Researcher: The target is a metal-binding protein from Halobacteriales.

Target sequence: MQKTELLHLHSLFAELKRHLEREDAIDGPLEPYESMAVRPAHAHRSKDRHREATIELASTIADELAKNSKYADDGQVSTAAADG

Starting minibinder: MKKEKEKEKKRILYLLEIILKKLMKKPPKKRKKAYKAASLFLKSSSYSPLTILIIAIKAIAYALKYDDDDDDNDYVEAPILIGILLLKEYFSNN

The two are predicted to dock like this:
Amino acid sequence: MQKTELLHLHSLFAELKRHLEREDAIDGPLEPYESMAVRPAHAHRSKDRHREATIELASTIADELAKNSKYADDGQVSTAAADG
Amino acid sequence: MKKEKEKEKKRILYLLEIILKKLMKKPPKKRKKAYKAASLFLKSSSYSPLTILIIAIKAIAYALKYDDDDDDNDYVEAPILIGILLLKEYFSNN
Repeated sequence: MQKTELLHLHSLFAELKRHLEREDAIDGPLEPYESMAVRPAHAHRSKDRHREATIELASTIADELAKNSKYADDGQVSTAAADG
Repeated sequence: MKKEKEKEKKRILYLLEIILKKLMKKPPKKRKKAYKAASLFLKSSSYSPLTILIIAIKAIAYALKYDDDDDDNDYVEAPILIGILLLKEYFSNN
């Protein structure tokens, strides 16, 4: 995959993270991604660094979405606490 | 707050279009198959918007784990294209 394609994917998920935080669909910070210190604007960072950061960001967003019952309206919401 | 949400959605849709255009420049035979699969999935499924979002994100993340810089790697490009199409549908309707 070309670096420019990876940069756009990285930017896409960064924007998606922001959007989902405003929706209260995910909780920040996403520590594994944050600690990598690789951001979409860092165009000089290597392709491999951007790939790893993009994988981590996307995986963590998906995991957070699956945890939040408001956005996991199917399936195993029944395991959520009954106080909510 | 609402203004920032719409701004973010516009950016997301813009990025989705850029990525789509770049992927569409690759060999068309394999891209057509992924496009058709995503379209049929969306048309024939009753998945919730959240489920579509999660599936799209996971498809792209999974594909990137196998990215080896091969431009014609269908195990990478097809899932990414499918995920991009699903995201585009999600944000076009929500």

Modeller: Every structure and outcome here is computed by a prediction model, and no binding has been measured.

Researcher: What do p.Ile12Asn, p.Leu15Asn and p.Ile19Tyr do in the binder's first helix?

Modeller: Together they are computed to be unfavorable. Ile12 and Leu15 lie against a target helix, covering its Leu16 and Leu12 respectively, whereas the asparagines only graze it. Tyr19 hydrogen-bonds to the backbone of target Glu5 and Leu9 but gives up Leu12. Small polar side chains probably cover these leucines poorly.

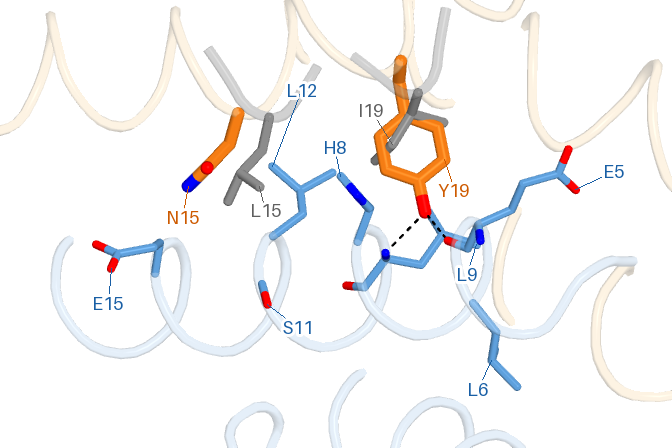
Binder p.Ile19Tyr and p.Leu15Asn near target His8, Leu9 and Leu12, with old side chains gray, new ones orange and target residues blue. Each close-up shows one of several predicted models, with close polar atoms joined by dashes; the text counts only contacts that most of the models share.

Researcher: Back on the starting design, what about p.Glu8Arg with p.Leu64Phe?

Modeller: The pair is predicted to be harmful. In helix 1, Arg8 trades glutamate's salt bridge with target Arg22 for one with Glu23, leaving it beside a like charge. In helix 3, Phe64 keeps leucine's contacts with target Met1, Leu9, Thr54 and Ile55 and adds Leu6 and Arg51. Binder Ile12 loses target Leu16, but neither mutation can be singled out.

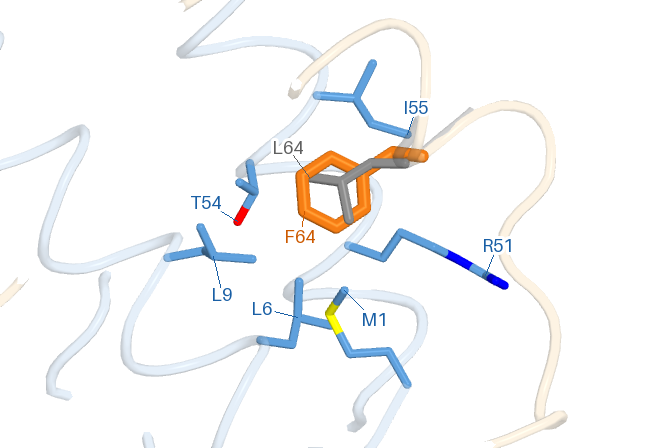
Binder p.Leu64Phe among target Met1, Leu6, Leu9, Arg51, Thr54 and Ile55.

Researcher: And p.Lys5Trp with p.Leu64Asn?

Modeller: This variant is computed to be unfavorable. Lys5, in helix 1, hardly reaches the target, while Trp5 rests against its His19 and hydrogen-bonds to Glu23. Asn64, however, retains only target Ile55. Putting an amide in that largely nonpolar patch plausibly costs more than the tryptophan gains.

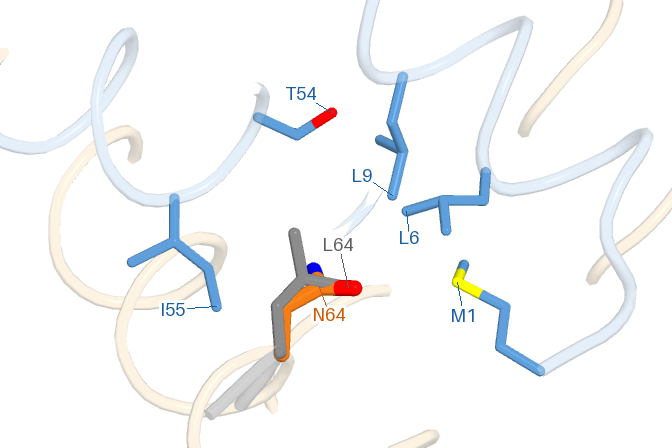
Binder p.Leu64Asn beside target Met1, Leu9, Thr54 and Ile55.

Researcher: What if p.Glu8Arg comes with p.Leu15Arg and p.Ile18Thr, all in helix 1?

Modeller: That combination is computed to be favorable and becomes the best design so far. Arg8 again pairs with target Glu23, here also hydrogen-bonding to His19. Arg15 keeps leucine's contacts with target Ser11 and Leu12, adding a hydrogen bond to His8 and a salt bridge with Glu15. Thr18 touches target His8, as isoleucine does. Arginine may suit position 15 because its stem covers nonpolar surface while its tip reaches polar partners, though the credit belongs to the set.

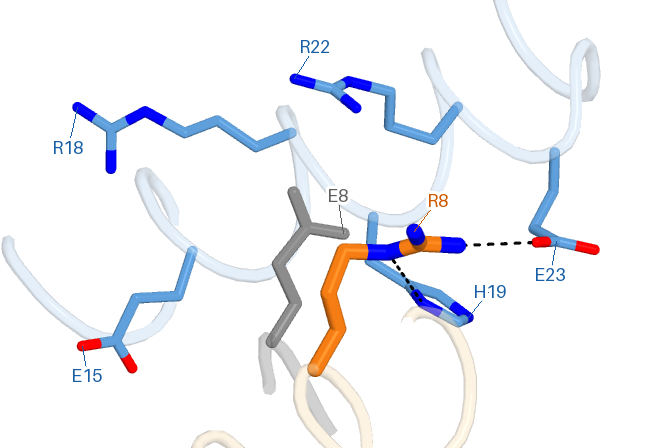
Binder p.Glu8Arg near target His19, Arg22 and Glu23.

Researcher: With those carried forward, how do p.Lys58Phe and p.Leu64Tyr fare in helix 3?

Modeller: They are predicted to be very harmful, and the model cannot place the binder reliably. Beforehand, Lys58 touches target Ala62, and Leu64 sits against target Leu9, Thr54 and Ile55. Bulky rings may crowd this face, but there are no trustworthy new contacts to check.

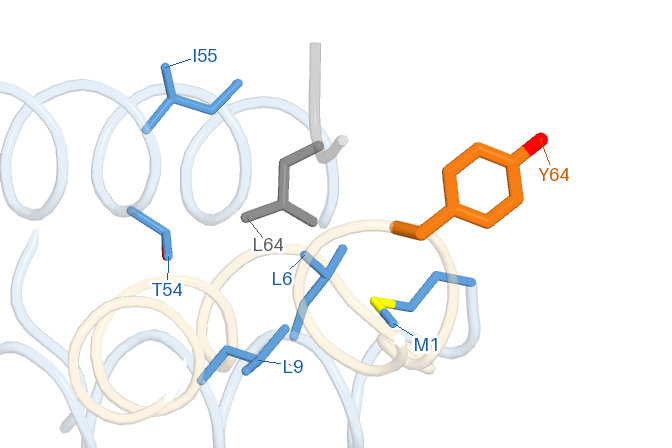
Binder p.Leu64Tyr laid onto the earlier design's pose, near target Leu9, Thr54 and Ile55.

Researcher: What about the loop mutations p.Pro28Gly and p.Asp68Pro?

Modeller: These are predicted to be helpful, giving a new best design so far. Neither position contacts the target consistently, before or after. Elsewhere, binder Asp70 gains a backbone hydrogen bond with target Met1, Leu64 shifts from target Leu9 to Met1, and Ile60 picks up Leu9, while binder Thr18 and Ile19 lose contacts. Glycine loosens a backbone and proline restricts it, so an indirect effect through loop shape is plausible.

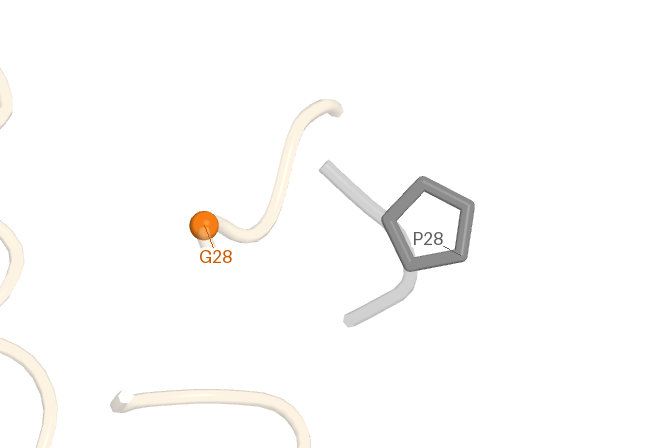
Binder p.Pro28Gly, with the old binder laid onto the new pose and no target residue close enough to draw.

Researcher: Keeping both, what happens with p.Ile54Val, p.Ile80Lys and p.Leu87Met?

Modeller: The prediction is that they are harmful. Val54, in helix 3, still touches target Leu65. In helix 4, Lys80 leaves target Leu9 for Met1 and a salt bridge with Glu5, while Met87 reaches target Leu12, Phe13 and Leu16, where leucine only brushes Leu12. Binder Arg15 loses its bridge to target Glu15, and binder Leu50 loses Leu65. Those losses may outweigh the gains.

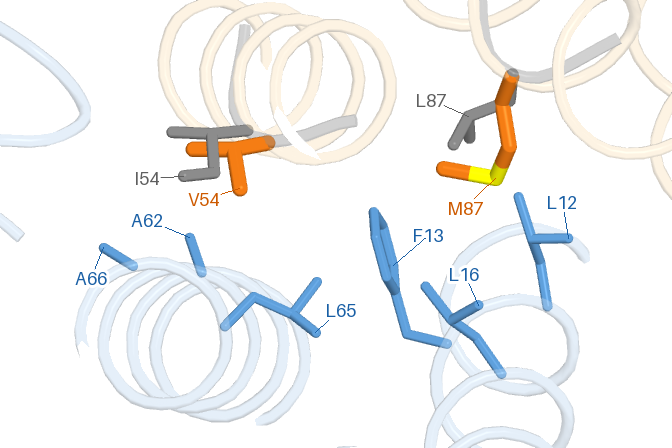
Binder p.Ile54Val and p.Leu87Met with target Leu12, Phe13, Leu16 and Leu65.

Researcher: And p.Glu77Lys with p.Ile84Tyr, both in helix 4?

Modeller: They are computed to be unfavorable. Lys77 turns a like-charge encounter with target Glu5 into a salt bridge, and Tyr84 settles against target Leu9 and Leu12, which isoleucine scarcely reaches. Both look attractive locally, but binder Arg15 loses its hydrogen bond to target His8, and binder Leu16 loses Leu12. The ring may be displacing helix 1.

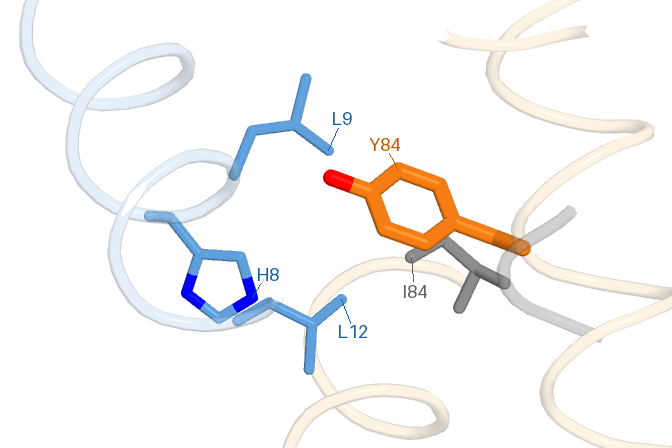
Binder p.Ile84Tyr near target His8, Leu9 and Leu12.

Researcher: What comes of p.Tyr47Leu, p.Ile60Phe and p.Asp67Asn?

Modeller: This set is computed to be strongly unfavorable. Loop position 47 stays off the target, and Phe60 in helix 3 touches target Leu9 and Phe13 just as isoleucine does. In the following loop, Asn67 loses aspartate's hydrogen bond to the backbone of target Met1. That loss or crowding by the ring could contribute, but the contacts don't explain so large a drop.

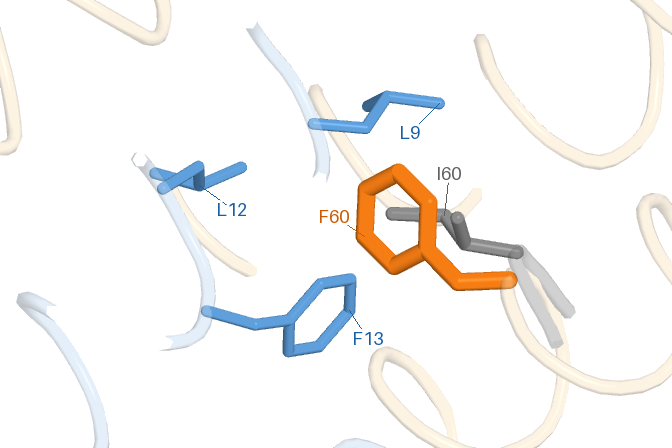
Binder p.Ile60Phe beside target Leu9, Leu12 and Phe13.

Researcher: How about p.Ile84Leu and p.Phe91Met in helix 4?

Modeller: The variant is predicted to be harmful. Position 84 remains at the fringe of target Leu9 and Leu12. Phe91 spans target Leu16 and His19, whereas Met91 keeps only His19, suggesting that a broad ring covers this spot better. Binder Asp69 also loses its salt bridge with target Arg51.

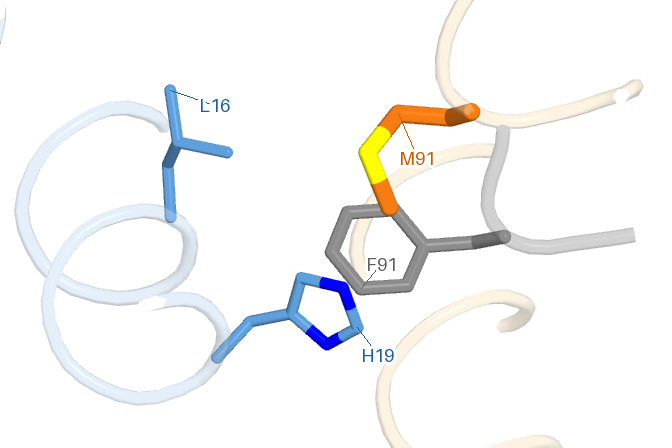
Binder p.Phe91Met next to target Leu16 and His19.

Researcher: What do p.Leu16Ile and p.Leu20Ala do in helix 1?

Modeller: They are computed to be unfavorable. Ile16 preserves the contact with target Leu12, and position 20 has no lasting target contact either way. Farther off, binder Leu53 loses target Leu20 and binder Leu64 loses Met1. Alanine may weaken packing within the binder, but the direct contacts offer no explanation.

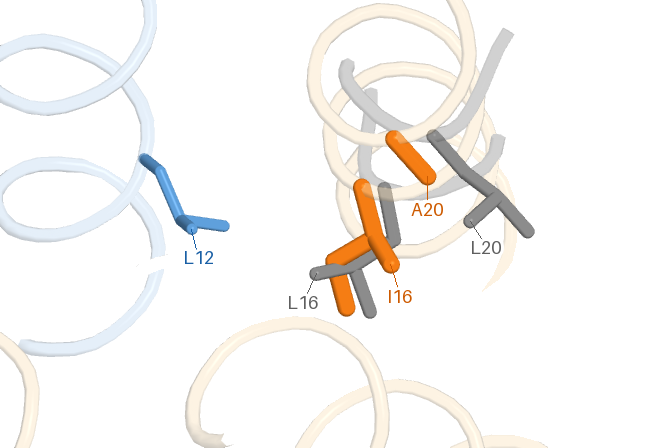
Binder p.Leu16Ile and p.Leu20Ala, with target Leu12.

Researcher: And p.Arg8Lys, p.Arg15Val and p.Leu64Tyr together?

Modeller: The predicted effect is severely harmful, leaving no dependable binding geometry. Lysine keeps the charge Arg8 offers target Glu23, but valine cannot reproduce Arg15's polar bonds to target His8 and Glu15. Tyr64 brings bulk and a hydroxyl to the site by target Met1, Leu6, Thr54 and Ile55. Both Tyr64 variants lose their predicted placement, which casts suspicion on it without isolating it.

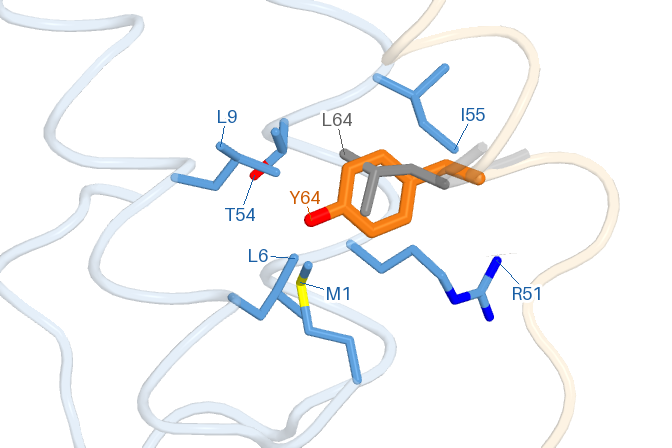
Binder p.Leu64Tyr near target Met1, Leu6, Thr54 and Ile55.

Researcher: What about p.Lys43Ala with p.Asp70Asn?

Modeller: That pairing is computed to be unfavorable. Position 43, in helix 2, stays clear of the target. Asn70 only skims target Met1, losing the backbone-to-backbone hydrogen bond, and neighboring Asp69 loses its bridge to target Arg51. Asparagine has the same backbone groups, so the loop has probably shifted.

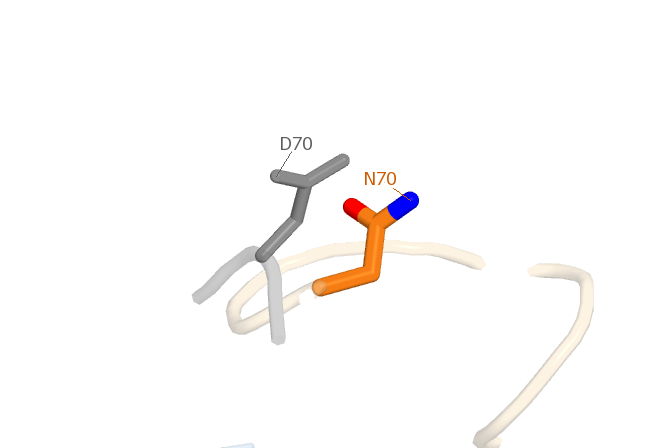
Binder p.Asp70Asn, with no target residue near enough to draw.

Researcher: How does p.Arg8Trp do alongside p.Ile84Met?

Modeller: Together they are predicted to be harmful. Trp8 leans on target His19 but gives up the Arg22 contact and the Glu23 salt bridge, while Met84 remains marginal to target Leu9 and Leu12. A neutral ring may be a poor substitute at this charged end of the target helix.

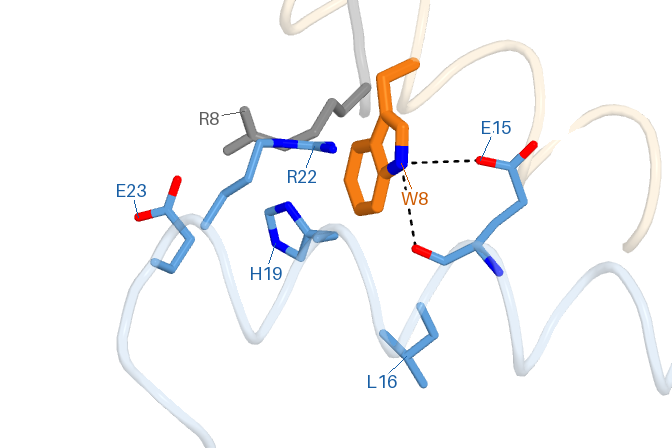
Binder p.Arg8Trp near target His19, Arg22 and Glu23.

Researcher: And p.Arg8Leu, p.Tyr47Ser and p.Glu77Arg?

Modeller: The computed result is unfavorable. Leu8 touches target Glu15, Arg18, His19 and Arg22 but cannot bridge to Glu23. Position 47 remains out of contact, and Arg77 pairs with target Glu5, removing the like-charge encounter. Binder Leu64 trades target Met1 and Leu6 for Leu9. As with Lys77 and Lys80, a bridge to target Glu5 is not enough to lift the variant.

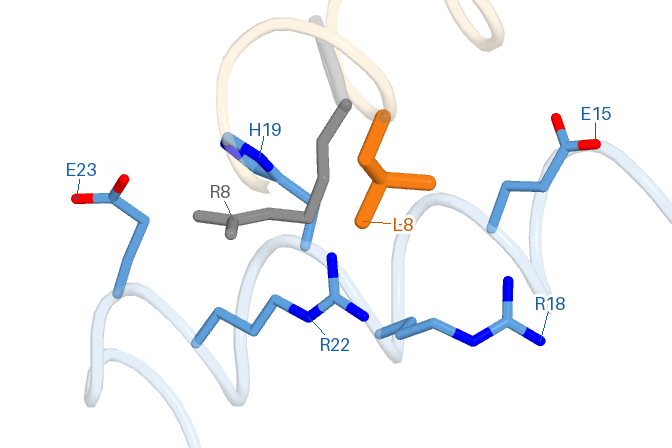
Binder p.Arg8Leu among target Glu15, Arg18, His19, Arg22 and Glu23.

Researcher: What happens with p.Ile60Met and p.Asp69Val?

Modeller: They are predicted to be harmful. Met60 keeps target Phe13 but loses Leu9. Val69 gives up the loop aspartate's salt bridges with target Lys47 and Arg51. Although that also removes a like charge near target Asp48, this basic patch seems to prefer an acid.

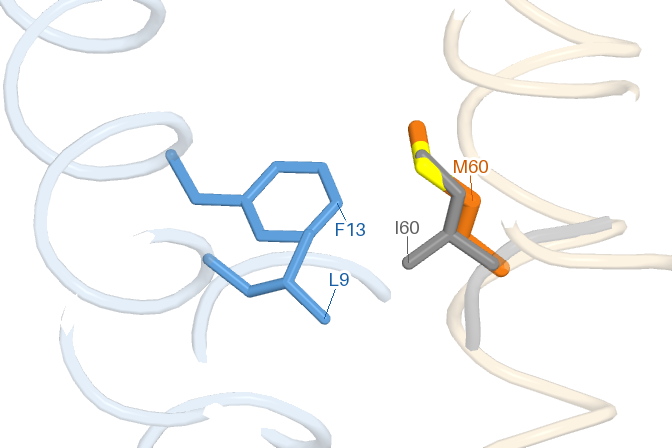
Binder p.Ile60Met beside target Leu9 and Phe13.

Researcher: What about p.Arg8Glu, p.Tyr47Phe and p.Leu50His?

Modeller: This variant is computed to be unfavorable. Glu8 swaps the bridge with target Glu23 for one with Arg22 and hydrogen-bonds to His19. Position 47 still makes no steady contact. His50, in helix 3, keeps leucine's contact with target Leu65, hydrogen-bonds to its backbone and reaches Ser69. These reasonable-looking contacts don't account for the decline.

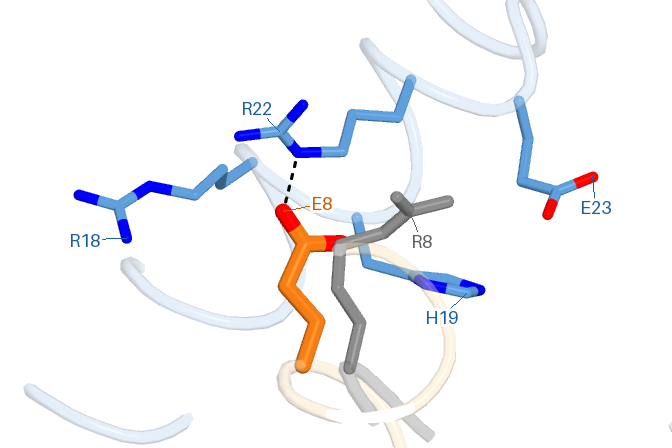
Binder p.Arg8Glu near target Arg18, His19, Arg22 and Glu23.

Researcher: Which design comes out best overall?

Modeller: The one carrying p.Glu8Arg, p.Leu15Arg, p.Ile18Thr, p.Pro28Gly and p.Asp68Pro. It is computed to be favorable relative to the start, with a confidently predicted interface.

Final sequence: MKKEKEKRKKRILYRLETILKKLMKKPGKKRKKAYKAASLFLKSSSYSPLTILIIAIKAIAYALKYDPDDDDNDYVEAPILIGILLLKEYFSNN

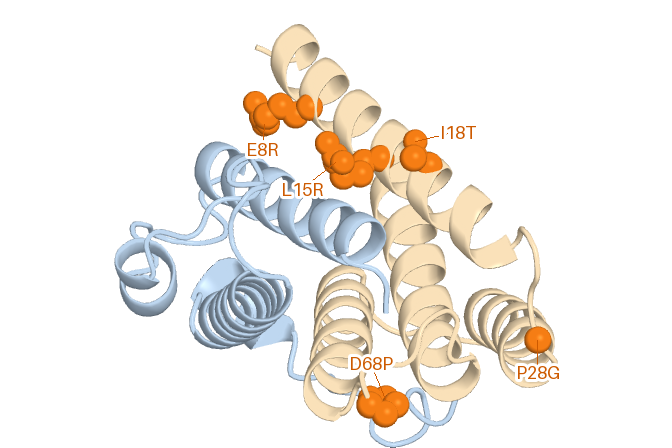
The final complex, with the target pale blue, the binder pale orange and side chains that differ from the start as orange spheres.

Researcher: So what does this target want from a binder?

Modeller: The predictions favor a nonpolar center with charged edges. Binder Ile12, Leu16 and Ile19 follow the target helix from His8 to His19. Binder Leu50, Leu53, Ile54, Ile57 and Ile60 supply aliphatic side chains for target Leu9, Phe13, Leu16, Leu20 and Leu65, and Phe91 lays a ring over target Leu16 and His19. Leucine is preferred at binder position 64, by target Met1, Thr54 and Ile55.

At the edges, the predictions favor binder Arg15 reaching target His8 and Glu15, and Arg8 reaching target Glu23, although Arg8 also appears in a losing variant. They also favor the acidic loop around Pro68, with Asp67 and Asp70 holding target Met1 and Asp69 facing target Lys47 and Arg51.

They argue against asparagine in the nonpolar center, rings at binder position 64, especially tyrosine, and neutralizing those loop aspartates. Since every variant combines mutations, these preferences are inferences, and an added contact often comes with losses elsewhere.